Side-chain changes in a nanobody against a Tnt1 Pol polyprotein

The starting design was a nanobody set against a largely helical patch of the retrovirus-related Pol polyprotein from transposon TNT 1-94, of flowering plants.

Target sequence: MKVKYQGNTRVKRAQLQALRKEFEILQMKHGESVSDYFARTLTFVNKLKANGEDKGNTGVVEKILRSMTPKFNYIVCSIEESKDTSTMTIDELQSNLLVHEQRMGPDSEEEQALKVSTG

Starting nanobody: QVQLQESGGGLEQAGDSLRLSCAASGLTSNTLVDGWFRQAPGKEREFVAYITIRRGSMYYTNSVKGRFTISRDNAKNTVYLQMNSLKPEDTAVYYCARIVKTKKGSSWVLIDYWGQGTQVTVSS

Predicted starting complex, target first:
């Protein structure tokens, strides 16, 4: 009884510590889409929560922002300049990043030209 | 809506300097960041430099650090890219961009505005 409870406690702490390390090193991969990056990140967030550690909305938002590839530095800096990260939801963050990602894509020049001509 | 217009591109020799300008018109409140991007033929558009509006902090891609300088003239609503020690690898169409924060319903959204681009060609 006593040894089993100690073993379970040690296993849970080891699992949580491993998850923390994996979350700490998690970064957006070169060429990875925003959707895939969020899916991977939220998988780890959910695993941490199931093991007793809730990073919270702001903690996840900040982790996502600091671990994006340099391709997104411009939008990341803009979000940080807004000073809204403490109130921004994960869904709002994803939506903003998806819009920026679309504008960086192969047809961004054509869309910009249309907007300039109509503006 | 914000309209962005680049100017100052051209043909230069390696080692020369060139200054790009990006004049912005339209609603400019809640501008967060101004930036420059470039796109060479057959390549993805890449970040070059940005400047934050509130703090004036400047950031550069590694290949241009020490050679390019971004700056902003608030009175003219214009952002500049001073390009020194030009290299053939700098050949590209250069785009200015601006991110504006706006409220849509109860949420905040960020809107990217882009210029049409100006060609910079650097011969060896």

Residues are numbered sequentially along each chain, not by an antibody scheme. The nanobody's Val33, Phe37, Tyr50 and Ile99 gathered around the target's Tyr74. CDR1 and CDR2 reached the target's Glu81, while CDR3 lay against Ile75 and Ile79 and formed a salt bridge to Asp84. All structures and binding outcomes here were computed, with nothing measured in the lab. Each candidate was built from the working design, the best so far, and compared with it.

The first candidate, G35Y + T52N, scored below the starting design. In CDR1, Gly35 had only grazed the target's Tyr74, and in CDR2, Thr52 had rested on its Glu81. No reliable pose emerged for the variant. A ring may not fit where glycine sat, but either change could have been responsible.

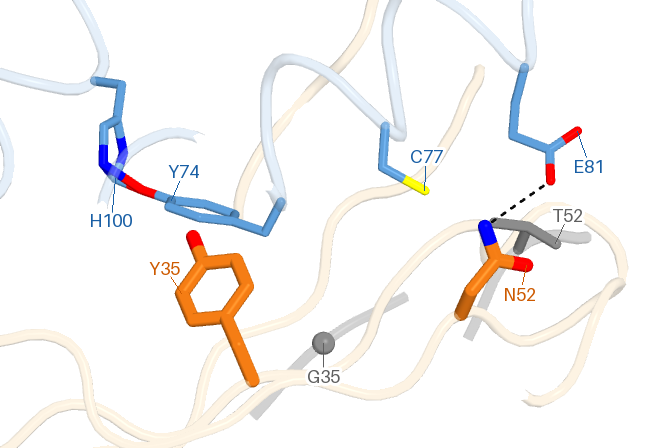
G35Y + T52N near the target's Tyr74, Cys77, Glu81 and His100, with old side chains gray, new ones orange and target residues blue. Dashes in these pictures mark polar contacts in a single prediction; a bond that most other predictions lack is treated as absent in the text.

With R98Y + I99M, both in CDR3, predicted binding was essentially unchanged. Tyr98 lost the backbone hydrogen bond Arg98 had made to the target's Tyr74. Met99 gained one and kept isoleucine's packing on Tyr74 and Ser78, so loss and gain may have cancelled. Neither change was kept.

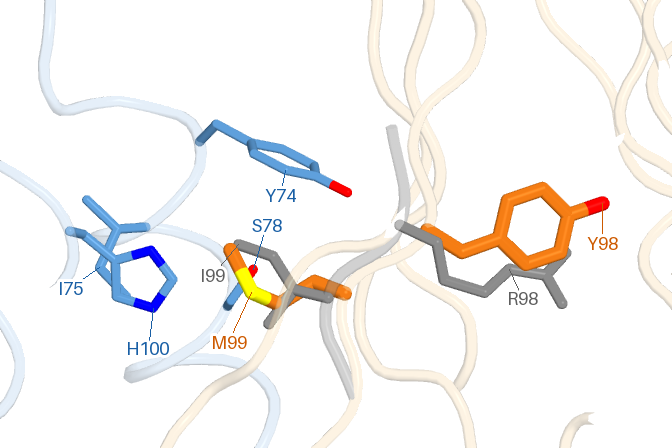
R98Y + I99M beside the target's Tyr74, Ile75, Ser78 and His100.

L32I + R98M came out ahead in the prediction and became the working design. The pose shifted: in CDR1, Ile32 still touched the target's Glu81 and Ser82 but left Ser78, while Met98 barely reached Tyr74. The nanobody's Val33 picked up Glu81 and its Glu44 met the target's Pro106. These contacts do not clearly explain the gain.

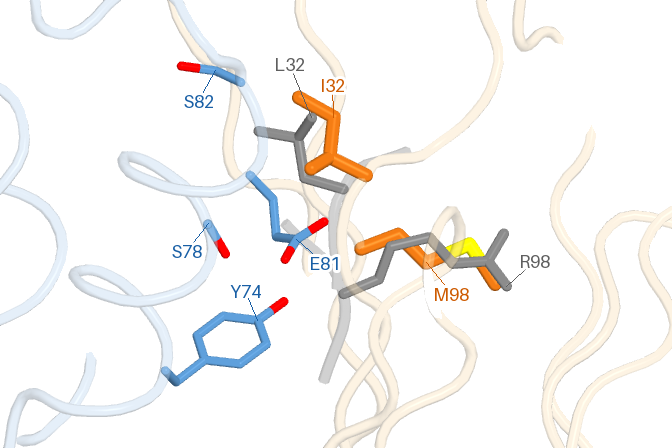
L32I + R98M with the target's Tyr74, Ser78, Glu81 and Ser82.

The CDR3 pair L110Y + D112L was predicted to bind more tightly and was carried forward. Leu110 had lain on the target's Ser78 and Ile79. In a shifted pose, Tyr110 also covered Ile75 and Ser82, hydrogen-bonded to Asp84 and made a backbone hydrogen bond to Asn96. Asp112 had by now only brushed the target, whereas Leu112 packed on Tyr74, Arg103 and Met104, with a backbone hydrogen bond to Arg103. Tyrosine plausibly suited a partly polar surface, and leucine a greasier one.

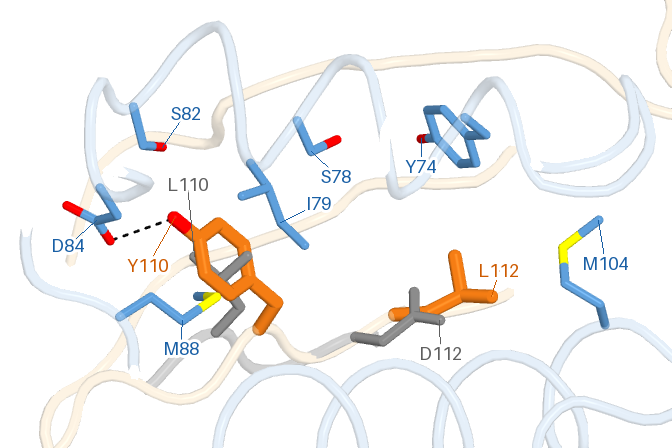
L110Y + D112L among the target's Tyr74, Ser78, Ile79, Ser82, Asp84, Met88 and Met104.

Predicted binding was reduced by T52N + L112E. Asn52 added a hydrogen bond to the target's Glu81, and Glu112 made one to His100, but leucine's contacts with Tyr74, Arg103 and Met104 vanished. The new polar bonds apparently did not repay the lost packing.

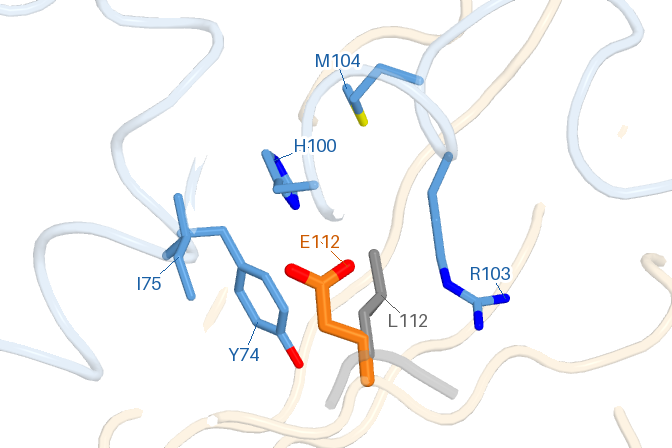
L112E near the target's Tyr74, His100, Arg103 and Met104.

Y110K + L112Y scored far below the working design. Lys110 formed a salt bridge with the target's Asp84 and a hydrogen bond to Ser82, but of tyrosine's packing partners it kept only Ile79. Tyr112 held on to Tyr74 but traded Arg103 and Met104 for the target's Val99 and His100, and the pose moved. A slender, charged chain was probably a poor substitute for a broad ring at 110.

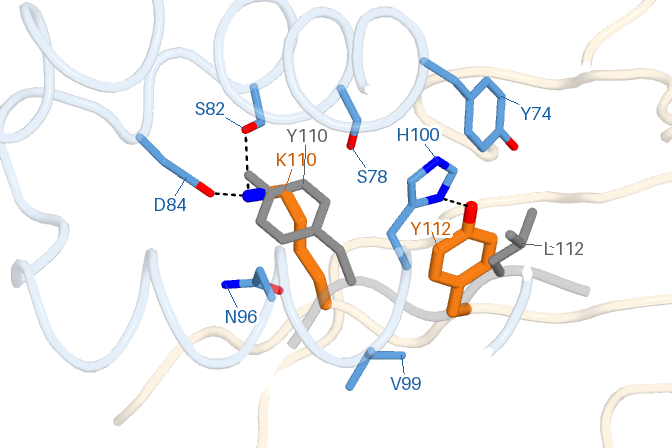
Y110K + L112Y with the target's Tyr74, Ser82, Asp84, Asn96, Val99 and His100.

R54K + L112E came out behind in the prediction. In CDR2, Arg54 had formed a salt bridge with the target's Glu81, despite the like charge of Lys83 nearby, whereas Lys54 found no steady partner. Glu112 again settled on His100, and the nanobody's Trp114 lost its hold on Arg103 and Met104. Two setbacks sharing L112E pointed to the glutamate, though it was never tried alone.

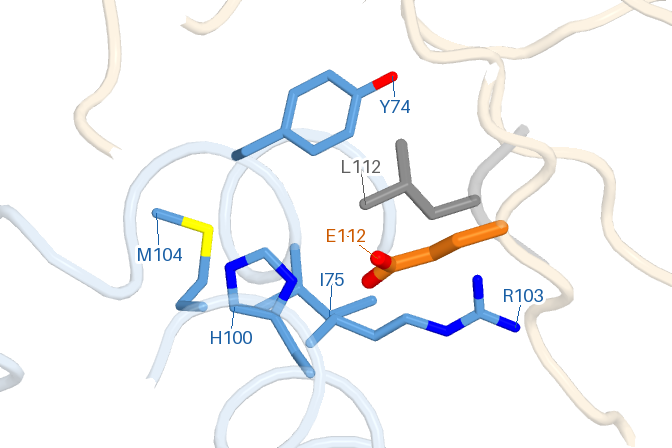
L112E beside the target's Tyr74, Ile75, His100, Arg103 and Met104.

W108I, in CDR3, improved predicted binding and joined the working design. Tryptophan had scarcely touched the target's Asp84 and Asn96. Isoleucine packed on Asp84 and Met88 and made backbone hydrogen bonds to Glu92 and Asn96, although the neighbouring Ser107 let go of Glu92. Here the gain belonged to a single change, and the smaller side chain probably let the loop settle closer.

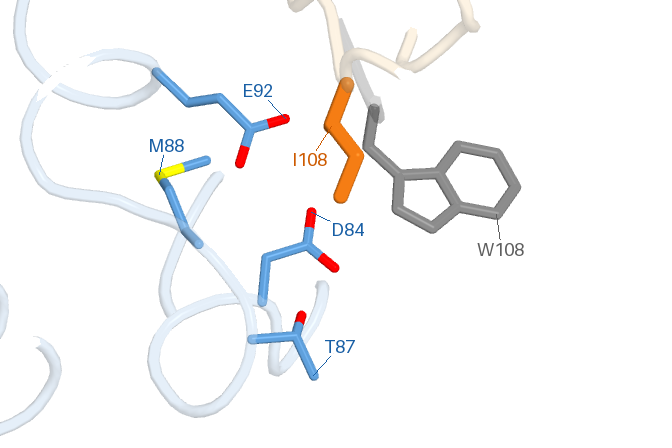
W108I with the target's Asp84, Thr87, Met88 and Glu92.

T52Y + K101R scored above the working design and replaced it. Tyr52 extended threonine's contact with the target's Glu81 to Cys77. In CDR3, Arg101 kept lysine's salt bridge to Asp84 and packed against that residue instead of Ser82. The nanobody's Arg55 also came to rest on Glu81, away from the repelling Lys83. Both larger side chains may have helped seat this edge of the interface.

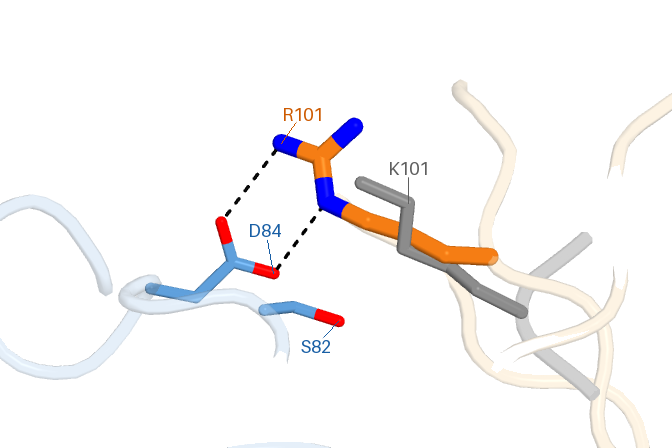
K101R next to the target's Ser82 and Asp84.

S29D + T102V was predicted to bind more weakly. Neither position, in CDR1 and CDR3 respectively, held a steady target contact before or after. Elsewhere, the nanobody's Val33 lost its bond to the target's Tyr74 and its packing on Ser78, so any effect was presumably indirect, perhaps through loop shape.

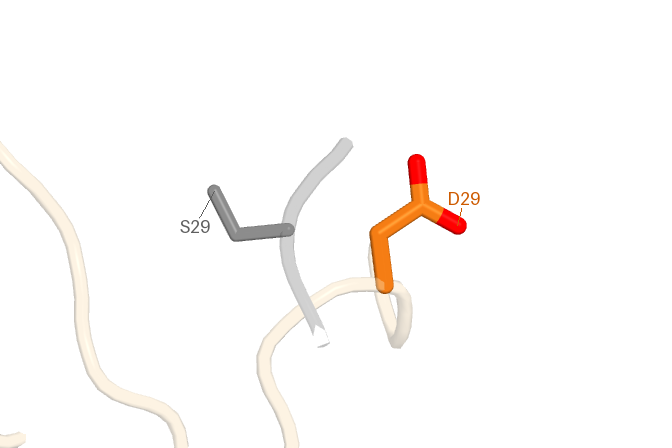
S29D, with no target residue close enough to be drawn.

Y110R + L112M fell far behind in the prediction. Tyr110 had spanned the target from Ile75 to Met88 and Asn96, while Leu112 had covered Tyr74, Arg103 and Met104. With both replaced, no trustworthy pose remained to inspect. The result echoed the earlier candidate with a positive charge at 110, which had also lacked Leu112.

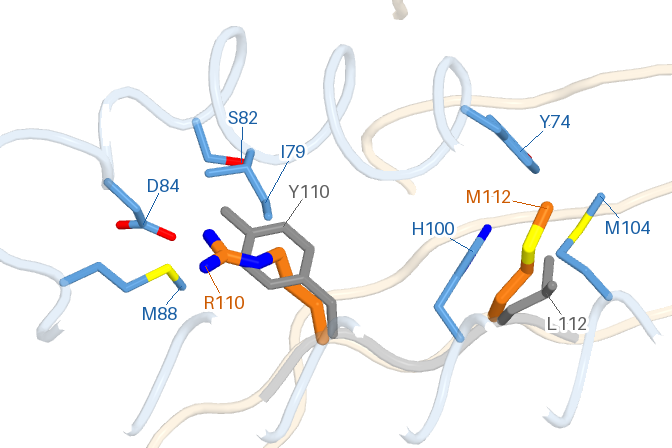
Y110R + L112M laid onto the earlier design's pose, near the target's Tyr74, Ile79, Asp84, Met88 and Met104.

Predicted binding was sharply reduced with I108F + Y110L. Phe108 only skimmed the target's Asn96, giving up isoleucine's packing and backbone bonds, so it resembled the earlier tryptophan. Leu110 kept Ile75, Ser78 and Ile79 but lost Ser82, Asp84 and Met88. This suggested that hydrophobicity alone was insufficient, and that an aromatic ring suited 110 better than 108.

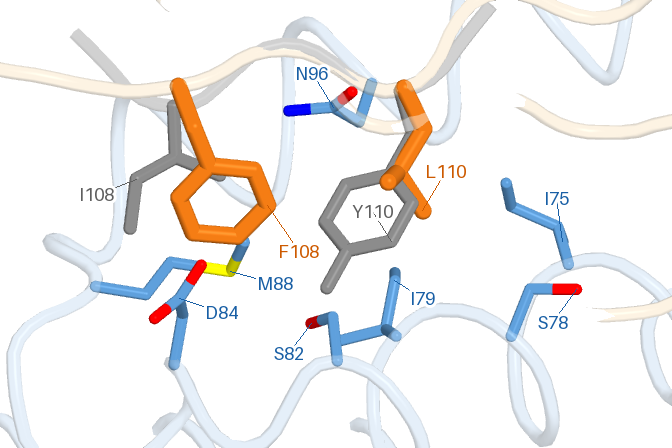
I108F + Y110L, with the old binder laid onto the new pose, near the target's Ile79, Ser82, Asp84, Met88 and Asn96.

M98R + V109Y, both in CDR3, scored well below the working design. Arg98 lacked methionine's backbone hydrogen bond to the target's Tyr74, and position 109 hardly touched Asn96 with either side chain. The nanobody's Ile108 lost the target's Met88, and Tyr110 lost packing on Asp84 and Asn96, hinting at a disturbed loop.

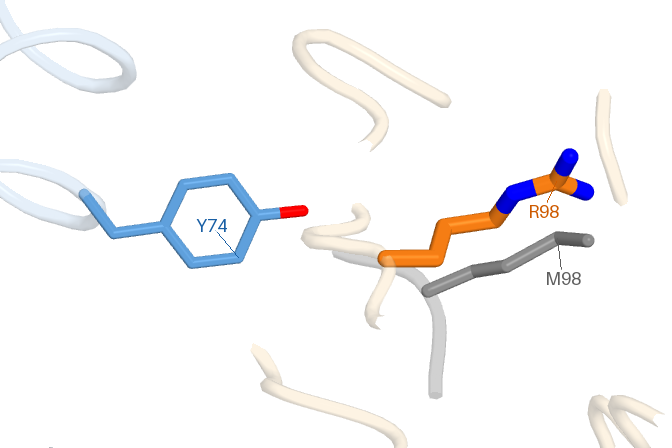
M98R beside the target's Tyr74.

V33L + L112W was predicted to bind much more weakly. In CDR1, Leu33 kept valine's contacts with the target's Tyr74 but lost Ser78. Trp112 retained Tyr74 and Arg103 and added Ile75 and His100, yet lost Met104, while the nanobody's Ile99 came off Ile75. The extra bulk may have crowded a snug site.

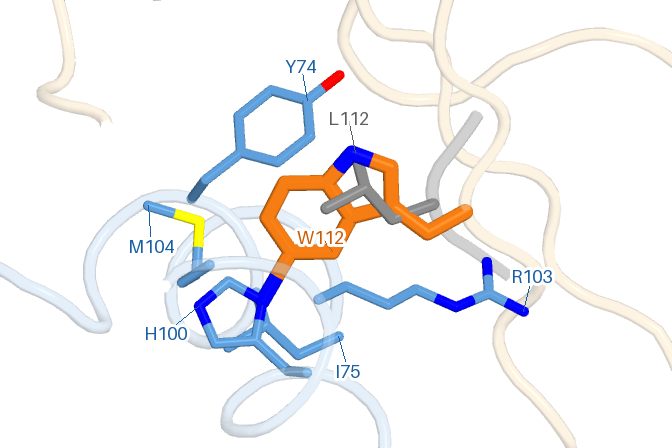
L112W among the target's Tyr74, Ile75, His100, Arg103 and Met104.

The CDR3 pair I99L + I111K came out far behind in the prediction. Ile99 had packed on the target's Tyr74, Ile75 and Ser78, but in a shifted pose Leu99 reached only Tyr74. Position 111 stayed at the fringe of Arg103. Leucine's different branching or the added positive charge near an arginine could have been the cause.

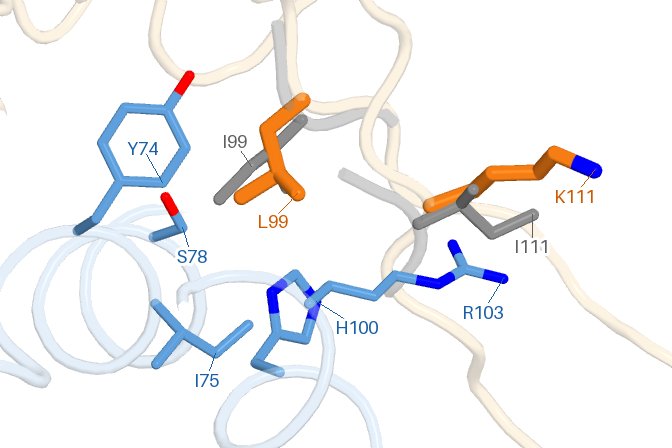
I99L + I111K near the target's Tyr74, Ile75, Ser78 and Arg103.

G35E + S107R greatly reduced predicted binding. Gly35 had made little contact with the target's Tyr74, as had Ser107, in CDR3, with Glu92. The variant could not be placed with confidence. As with G35Y, this was consistent with little room at 35, though neither change was isolated.

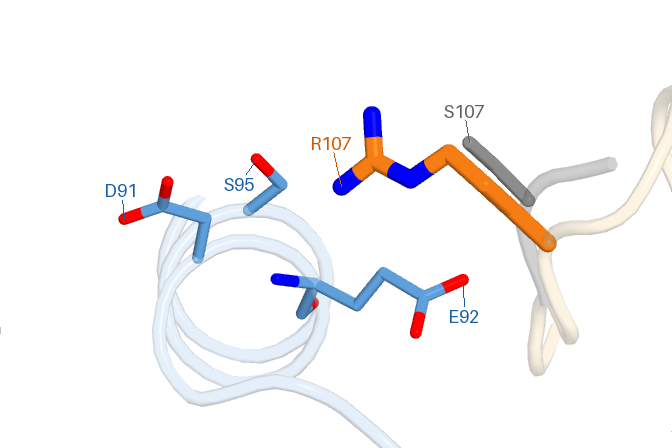
S107R laid onto the earlier design's pose, near the target's Asp91, Glu92 and Ser95.

The best design overall carried L32I + T52Y + R98M + K101R + W108I + L110Y + D112L. It scored far above the start, with a confidently predicted interface.

Final nanobody: QVQLQESGGGLEQAGDSLRLSCAASGLTSNTIVDGWFRQAPGKEREFVAYIYIRRGSMYYTNSVKGRFTISRDNAKNTVYLQMNSLKPEDTAVYYCAMIVRTKKGSSIVYILYWGQGTQVTVSS

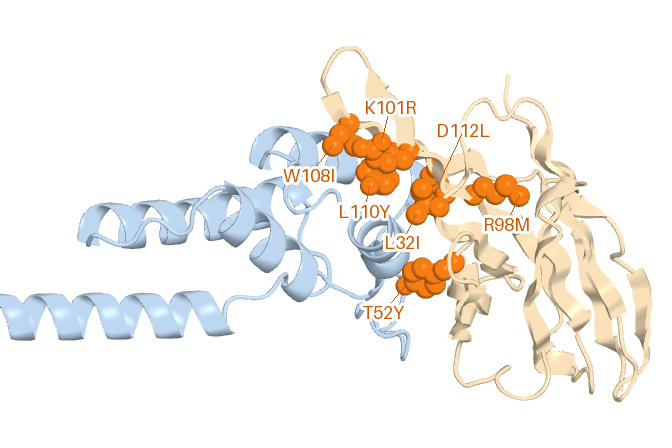
The whole final complex, with the target pale blue, the nanobody pale orange and side chains that differ from the start as orange spheres.

For this target, the predictions favored surrounding its Tyr74 with nonpolar and aromatic binder residues: Val33, Phe37, Tyr50, Ile99 and Leu112, with Met98 alongside. Leu112 also covered the target's Arg103 and Met104. Position 110 did best as tyrosine, which could pack across Ile75, Ile79 and Met88 while hydrogen-bonding to Ser82 and Asp84, and 108 did best as a compact isoleucine. At the acidic edge, the favored design placed Tyr52, Arg54 and Arg55 against the target's Glu81, and Arg101 against Asp84.

The predictions argued against replacing Gly35, large rings at 108, positive charges at 110, and acidic or aromatic side chains at 112. Most of that evidence came from paired changes, so it is firmer for the combinations than for any one residue. Broadly, a new hydrogen bond or salt bridge was not favored when it came at the cost of close packing.